Shaping a nanobody against a GIY-YIG nuclease family protein

A site that mixes hydrophobic side chains, acidic groups and exposed strand backbone poses a chemical problem: a binder has to cover the nonpolar surface without leaving the polar groups short of partners. That was the task for a 125-residue nanobody directed at a GIY-YIG nuclease family protein from Flavobacteriales, of which this sequence may be just one domain. Everything said here about structures and binding comes from computational prediction, not measurement.

Target sequence: MFVTYALYSQNFNKIYIGYTADLIDRFYSHNVQSTKGYTKNFRPWMIVYVEFHDLKSTALQREKQLKTSRGRAFVRKQIELLGLISVS

Starting nanobody: QVQLQESGGGLVQAGGSLRLSCAASGRTDRVLFYGWFRQAPGKEREFVAAISSSGTRTKYVDSVKGRFTISRDNSKNTVYLEMNSLKPEDTAVYYCGALARGGYPDNPGIVRWYWGQGTQVTVSS

The two are predicted to dock like this:
Amino acid sequence: MFVTYALYSQNFNKIYIGYTADLIDRFYSHNVQSTKGYTKNFRPWMIVYVEFHDLKSTALQREKQLKTSRGRAFVRKQIELLGLISVS
Amino acid sequence: QVQLQESGGGLVQAGGSLRLSCAASGRTDRVLFYGWFRQAPGKEREFVAAISSSGTRTKYVDSVKGRFTISRDNSKNTVYLEMNSLKPEDTAVYYCGALARGGYPDNPGIVRWYWGQGTQVTVSS
């Protein structure tokens, strides 16, 4: 079981797209443990979107799709539906 | 919707033990994982421990490994944090959190965080 996920940094209005076989471990890594990479600079992060996949290849393909500009727009739409971004 | 209610906080001497409880109600079938977080005065809320809804996966912040144990009683929808060898730096308000699917048919991937009100833990020297 693999997870394609989106994180949102409300303080910085940033999105991060990833995939993992262990959602708890990856959440901990992004918010607490990691000393490198993009996500440490925009803490705290909240998980706002998840998709479950039986295959790693499907999760990876979906991650790539979500990382496109169209995919990021889709993720931001879900964030708006949660009421985390003001819409005028 | 998931409601969380913490209990078990209090005042304890250094070296002592406490057991925190988090009673979950509502759509707990949608919960992906539960966590304990804490916030000391003047500090940001920090991760302490997490447990999957199945109870099979756990994660701890390094500063509490070997001293704290997160566990879950599925029959009572309750998550526990057993805290041993408490130190003054463990003093904080402890919050129970849950990450759950939102239950939106047209947007089944949406997840939400749910939080309890917090319980105070004070460790005196």

Numbering is sequential along each chain, with no antibody scheme. In the starting model, CDR1 and CDR2 of the nanobody lay around target residues D22 to Y28, with CDR1 also reaching the target's strands. CDR3 ran along the strand containing target V48 and V50 and touched the helix carrying target Q78, L81 and L82. A script chose two nanobody replacements per trial and applied them to the current lead, initially the starting design. Because they came in pairs, no outcome can be assigned to either one alone.

1. L32G/A50V scored far below the starting design. In CDR1, L32 had rested against target F52, while A50 in CDR2 only grazed target I24. The variant could not be placed with confidence, so its contacts are unknown, though glycine necessarily removed the side chain that had met F52.

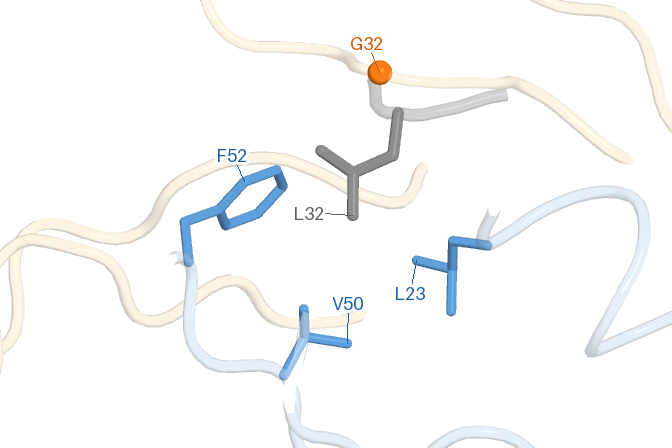
L32G is shown beside target L23, V50 and F52, with the old side chain gray, the new one orange and the target's residues blue. These views use one predicted model apiece and draw its polar contacts as dashes; the text counts only contacts that most of the models share.

2. S52D/G109V lowered the predicted affinity. Nanobody position 52 stayed at the fringe of target I24. In CDR3, G109 had made a backbone hydrogen bond with target V50. Valine lost it, and nanobody V111 lost its own with target V48. Despite some new contacts near target Y28, the branched side chain may have cost more by disturbing this strand pairing.

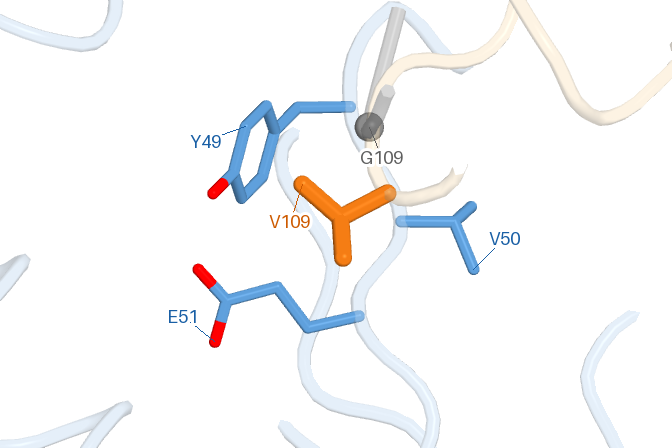
G109V is shown with target Y49, V50 and E51.

3. K59W/I110A was a much poorer predicted binder. K59 in CDR2 had formed a salt bridge with target D25 and leaned on target Y28, and I110 in CDR3 had covered target Q78, L81 and L82. No reliable pose emerged. Giving up both a charge pair and a hydrophobic contact is a plausible cause.

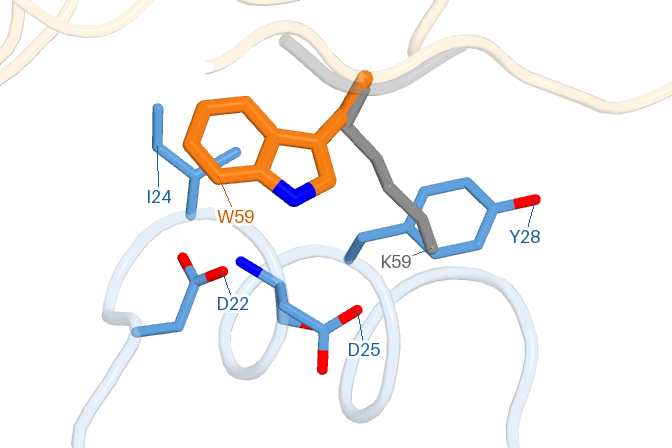
K59W is overlaid on the earlier design's pose near target D22, I24, D25 and Y28.

4. G102D/I110R raised the predicted affinity and became the current lead. G102 in CDR3 had no consistent contact, whereas aspartate lay against target L82. R110 kept all of isoleucine's partners and added a hydrogen bond to target Q78. Arginine probably suited this partly polar helix face because its hydrocarbon stem can cover leucines while its tip donates hydrogen bonds. Nanobody R112 also gained a bond to the backbone of target L82.

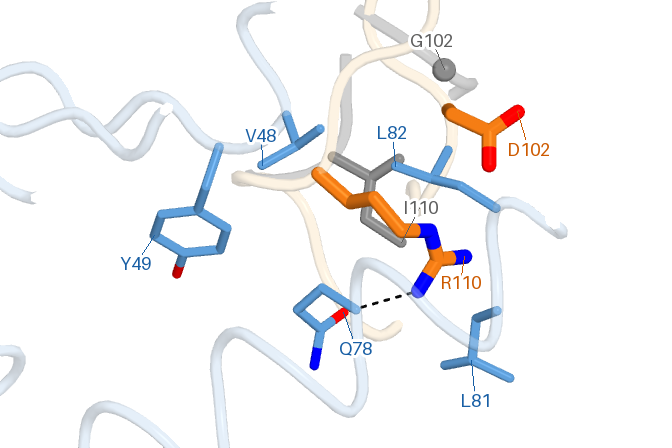
I110R and G102D are shown among target V48, Y49, Q78, L81 and L82.

5. I51M/R110S scored below the current lead. Nanobody position 51 only skimmed target I24 with either side chain. Serine still hydrogen bonded to target Q78 but no longer packed against it or against L81 and L82, suggesting that the bond alone was not enough.

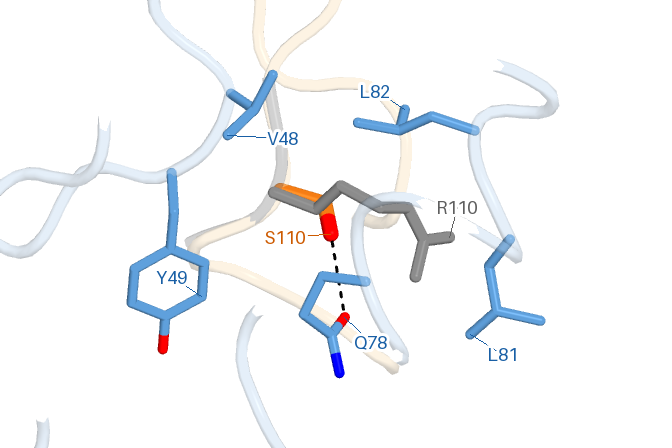
R110S is shown with target V48, Y49, Q78, L81 and L82.

6. With L32M/D102N, predicted affinity was much lower. Methionine touched target V50 and F52, as leucine did in the current lead. Asparagine drew away from target L82, and nanobody N107 and R110 both stopped packing against target Q78, although nanobody W113 gained contacts along the strand. A looser hold on the helix may have contributed, but these shifts hardly explain so large a drop.

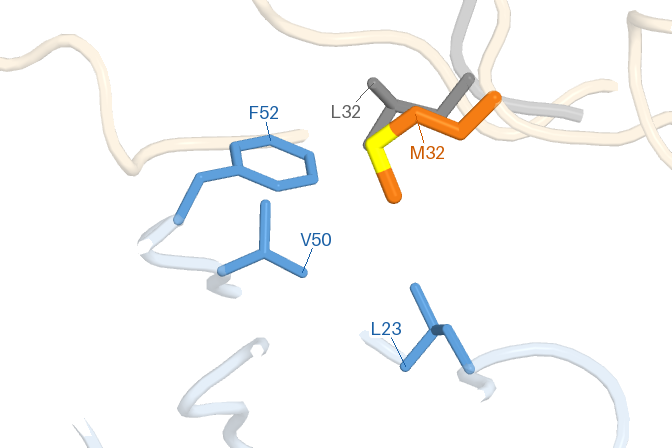
L32M is shown next to target L23, V50 and F52.

7. L99V/R110F made a poorer predicted binder. In CDR3, the shorter valine no longer reached target I47. Phenylalanine covered the same helix residues as arginine but could not hydrogen bond to target Q78, and nanobody D102 left target L82. Either the missing reach or the missing polar tip could have been responsible.

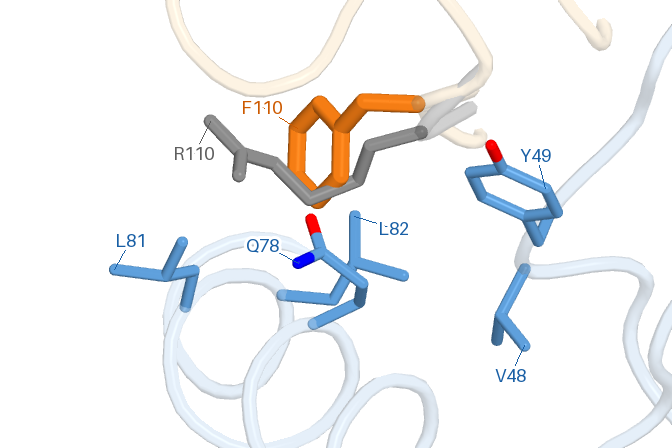
R110F is shown against target V48, Y49, Q78, L81 and L82.

8. F33V/R57L fell far below the current lead. F33 in CDR1 had spanned target L23, I24 and I47, of which valine retained only I24. In CDR2, leucine gave up the salt bridge between R57 and target D22. The pair thus stripped away hydrophobic coverage and charge complementarity in the same region, a likely reason for the loss.

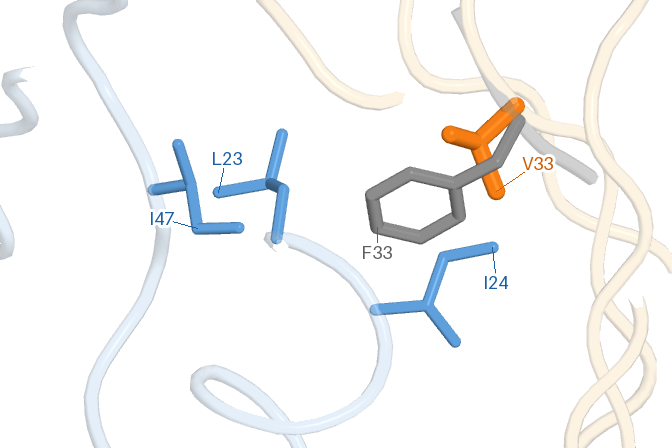
F33V is shown facing target L23, I24 and I47.

9. Predicted affinity was far lower for D102M/R110Y. Methionine made no lasting contact, despite being more hydrophobic than the aspartate that had touched target L82. Tyrosine kept a hydrogen bond to target Q78 but lay against target Y49 instead of L81 and L82. Both replacements therefore withdrew from the helix leucines, which may explain the result.

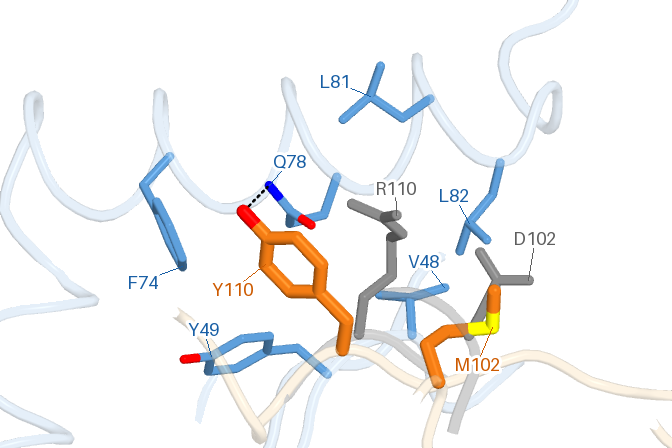
R110Y and D102M are shown with target V48, Y49, F74, Q78, L81 and L82.

10. L32Y/G109H scored below the current lead. Tyrosine preserved the contacts with target V50 and F52. Histidine kept the backbone pairing with target V50, added another hydrogen bond to that backbone and packed along target Y49 to E51. Meanwhile, nanobody R101 lost target F52 and nanobody N107 lost target Q78, so the extra bulk may have displaced other parts of CDR3.

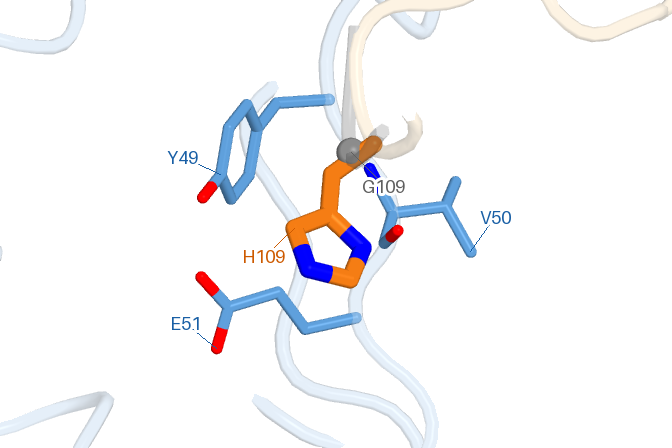
G109H is shown alongside target Y49, V50 and E51.

11. L32A/N107Y gave a far poorer predicted binder. Alanine fell short of target V50 and F52. In CDR3, tyrosine extended position 107 from target Q78 to F74 and L81 as well, but nanobody R110 lost L81 and its hydrogen bond to Q78, and nanobody D102 lost target L82. The ring may have competed with arginine for the helix face.

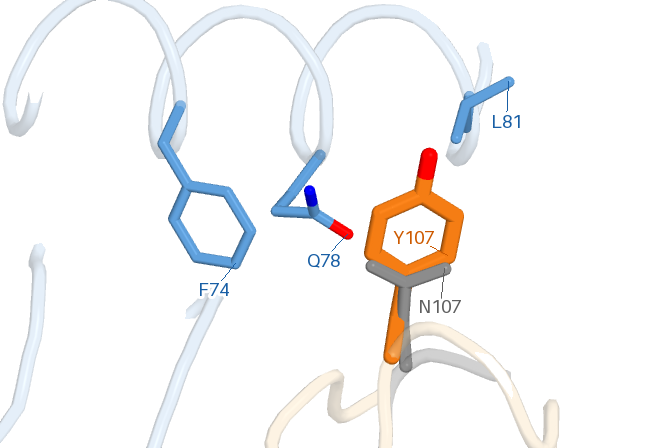
N107Y is shown with target F74, Q78 and L81.

12. L32I/N107V had a higher predicted affinity and took over as the current lead. Isoleucine maintained the packing against target V50 and F52. Valine kept target Q78 and added target F74, without the neighboring losses seen with tyrosine. A compact hydrophobic group plausibly fitted beside R110, although the change of shape at position 32 could also have helped.

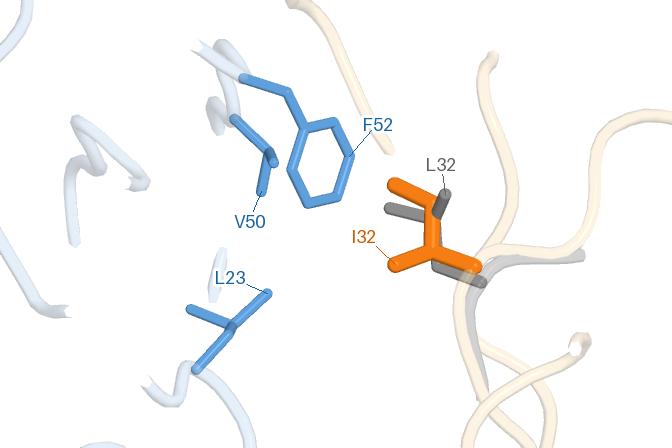
L32I is shown beside target L23, V50 and F52.

13. P108F/V111F scored far below the new lead. In CDR3, P108 had only brushed target V50, but V111 had lain along target I47 to V50 and paired with the backbone of V48. The prediction settled on no trustworthy arrangement. A ring may have been too large for that close fit, and removing proline may have loosened the loop.

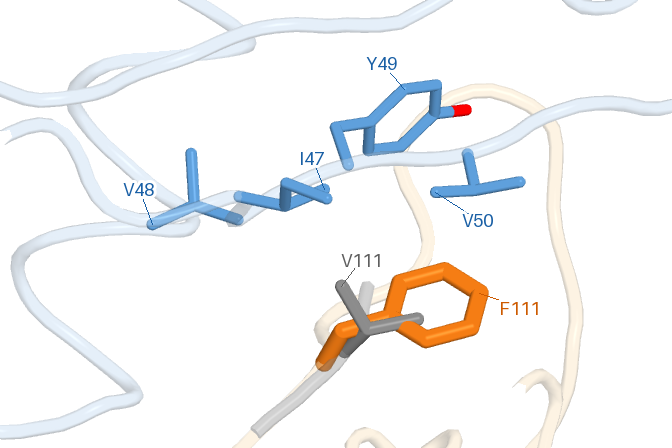
V111F is overlaid on the earlier design's pose near target I47, V48, Y49 and V50.

14. R57K/R110A was a poorer predicted binder. Lysine still touched target D22 but traded the salt bridge for a hydrogen bond to the backbone of target A21, so keeping the charge did not preserve the interaction. Alanine lost arginine's helix contacts, and the backbone bonds from nanobody R101 to target V50 and from nanobody V111 to target V48 also disappeared.

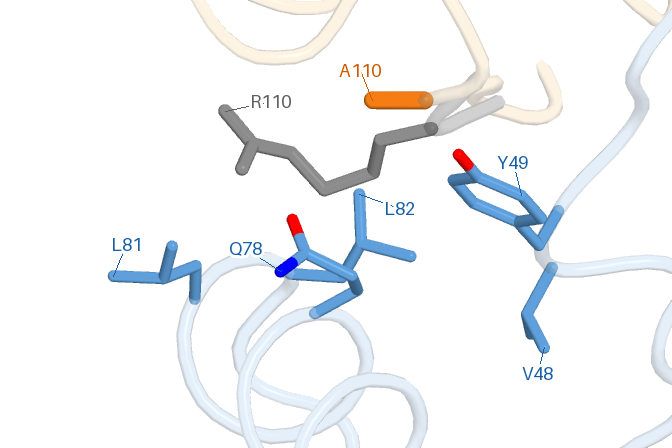
R110A is shown with target V48, Y49, Q78, L81 and L82.

15. For G109D/R110H, predicted affinity was much lower. These adjacent residues had held the target's strand at V50 and its helix at Q78, L81 and L82. The variant's position was too uncertain to read contacts from. Aspartate might have been repelled by nearby target E51, and histidine lacks arginine's reach, but both explanations are conjecture.

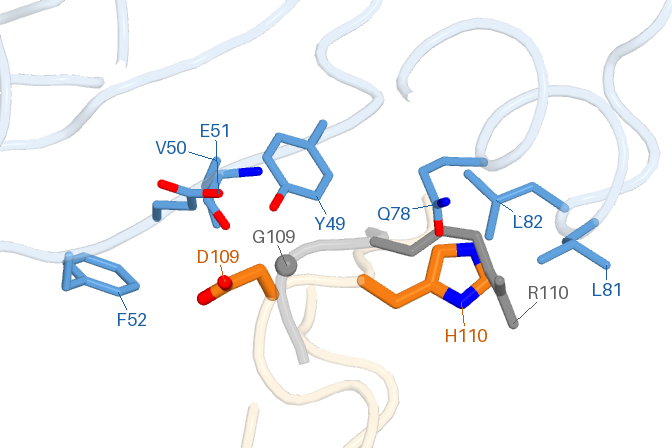
R110H and G109D are shown with target Y49, V50, E51, F52, Q78, L81 and L82.

16. K59Y/R112W scored well below the current lead, a large drop. Tyrosine hydrogen bonded to target D22 but gave up lysine's salt bridge with target D25 and its contact with target Y28. In CDR3, tryptophan still rested on target L82 without arginine's bond to that residue's backbone. The rings apparently could not make up for the lost polar interactions.

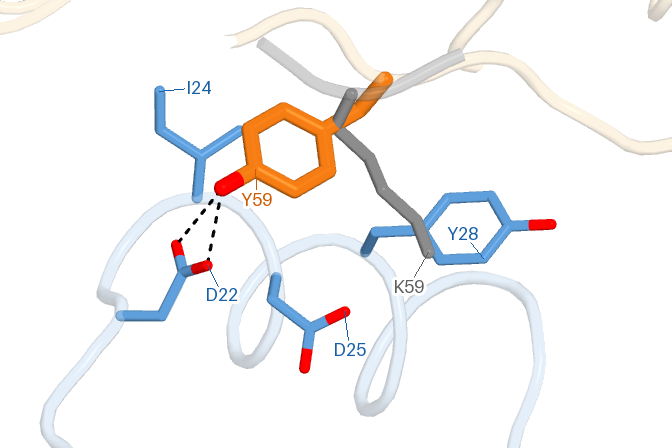
K59Y is shown among target D22, I24, D25 and Y28.

17. F33L/R57E lowered the predicted affinity. Leucine, like valine before it, held target I24 but not L23 or I47. Glutamate made no stable contact, as might be expected of an acid facing target D22. Nanobody K59 moved its salt bridge from target D25 to D22, perhaps partly compensating, but left target Y28.

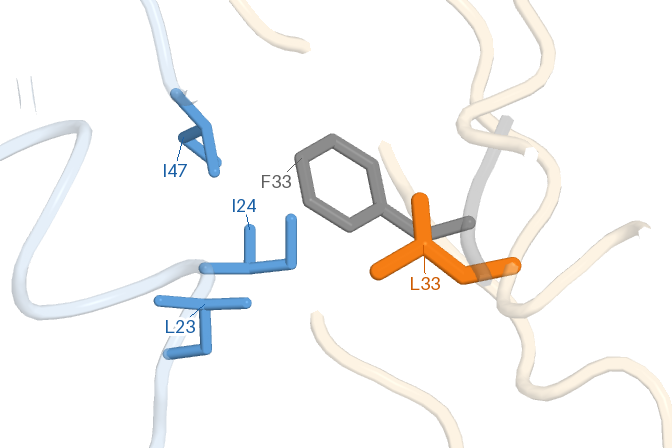
F33L is shown facing target L23, I24 and I47.

18. I51V/R110Y was a much poorer predicted binder. Nanobody position 51 again stayed peripheral. Tyrosine lay against target Y49, F74 and Q78 and hydrogen bonded to the backbone of F74, leaving target L81 and L82. Nanobody D102 and V107 also lost helix contacts. Both trials with Y110 thus abandoned the leucines and fared badly, which points toward the tyrosine without proving it responsible.

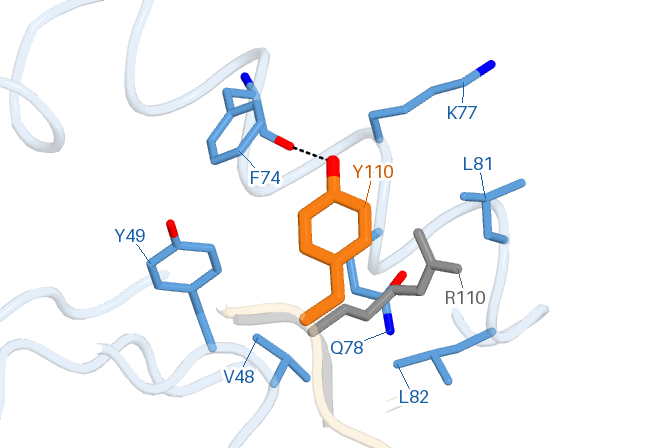
R110Y is shown with target V48, Y49, F74, K77, Q78, L81 and L82.

The best design overall came from trial 12 and carried L32I/G102D/N107V/I110R. It was a far better predicted binder than the starting nanobody, although confidence in its modelled interface was only moderate.

Final nanobody: QVQLQESGGGLVQAGGSLRLSCAASGRTDRVIFYGWFRQAPGKEREFVAAISSSGTRTKYVDSVKGRFTISRDNSKNTVYLEMNSLKPEDTAVYYCGALARDGYPDVPGRVRWYWGQGTQVTVSS

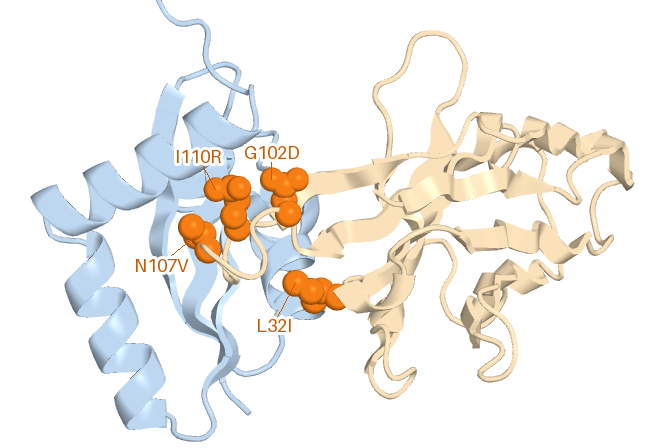
The whole final complex is shown with the target pale blue, the binder pale orange and the side chains that differ from the start as orange spheres.

Within the limits of paired replacements, the predictions favor a binder that serves three parts of this target. Around the first helix, they favor nanobody R57 and K59 opposite target D22 and D25, and an aromatic F33 broad enough to span target L23, I24 and I47. Along the strands, they favor a branched aliphatic residue at nanobody position 32 against target V50 and F52, L99 reaching target I47, and G109 and V111 pairing with the target's backbone. On the far helix, they favor a compact hydrophobic V107 beside target F74, D102 and R112 at target L82, and R110 to cover the leucines while hydrogen bonding to target Q78.

The predictions argue against shrinking nanobody positions 32, 33, 99 or 110, removing the positive charges at 57 and 59, and crowding CDR3 with rings at 107 through 112. Added contacts were generally favored only when the existing salt bridges, strand pairing and helix packing survived alongside them.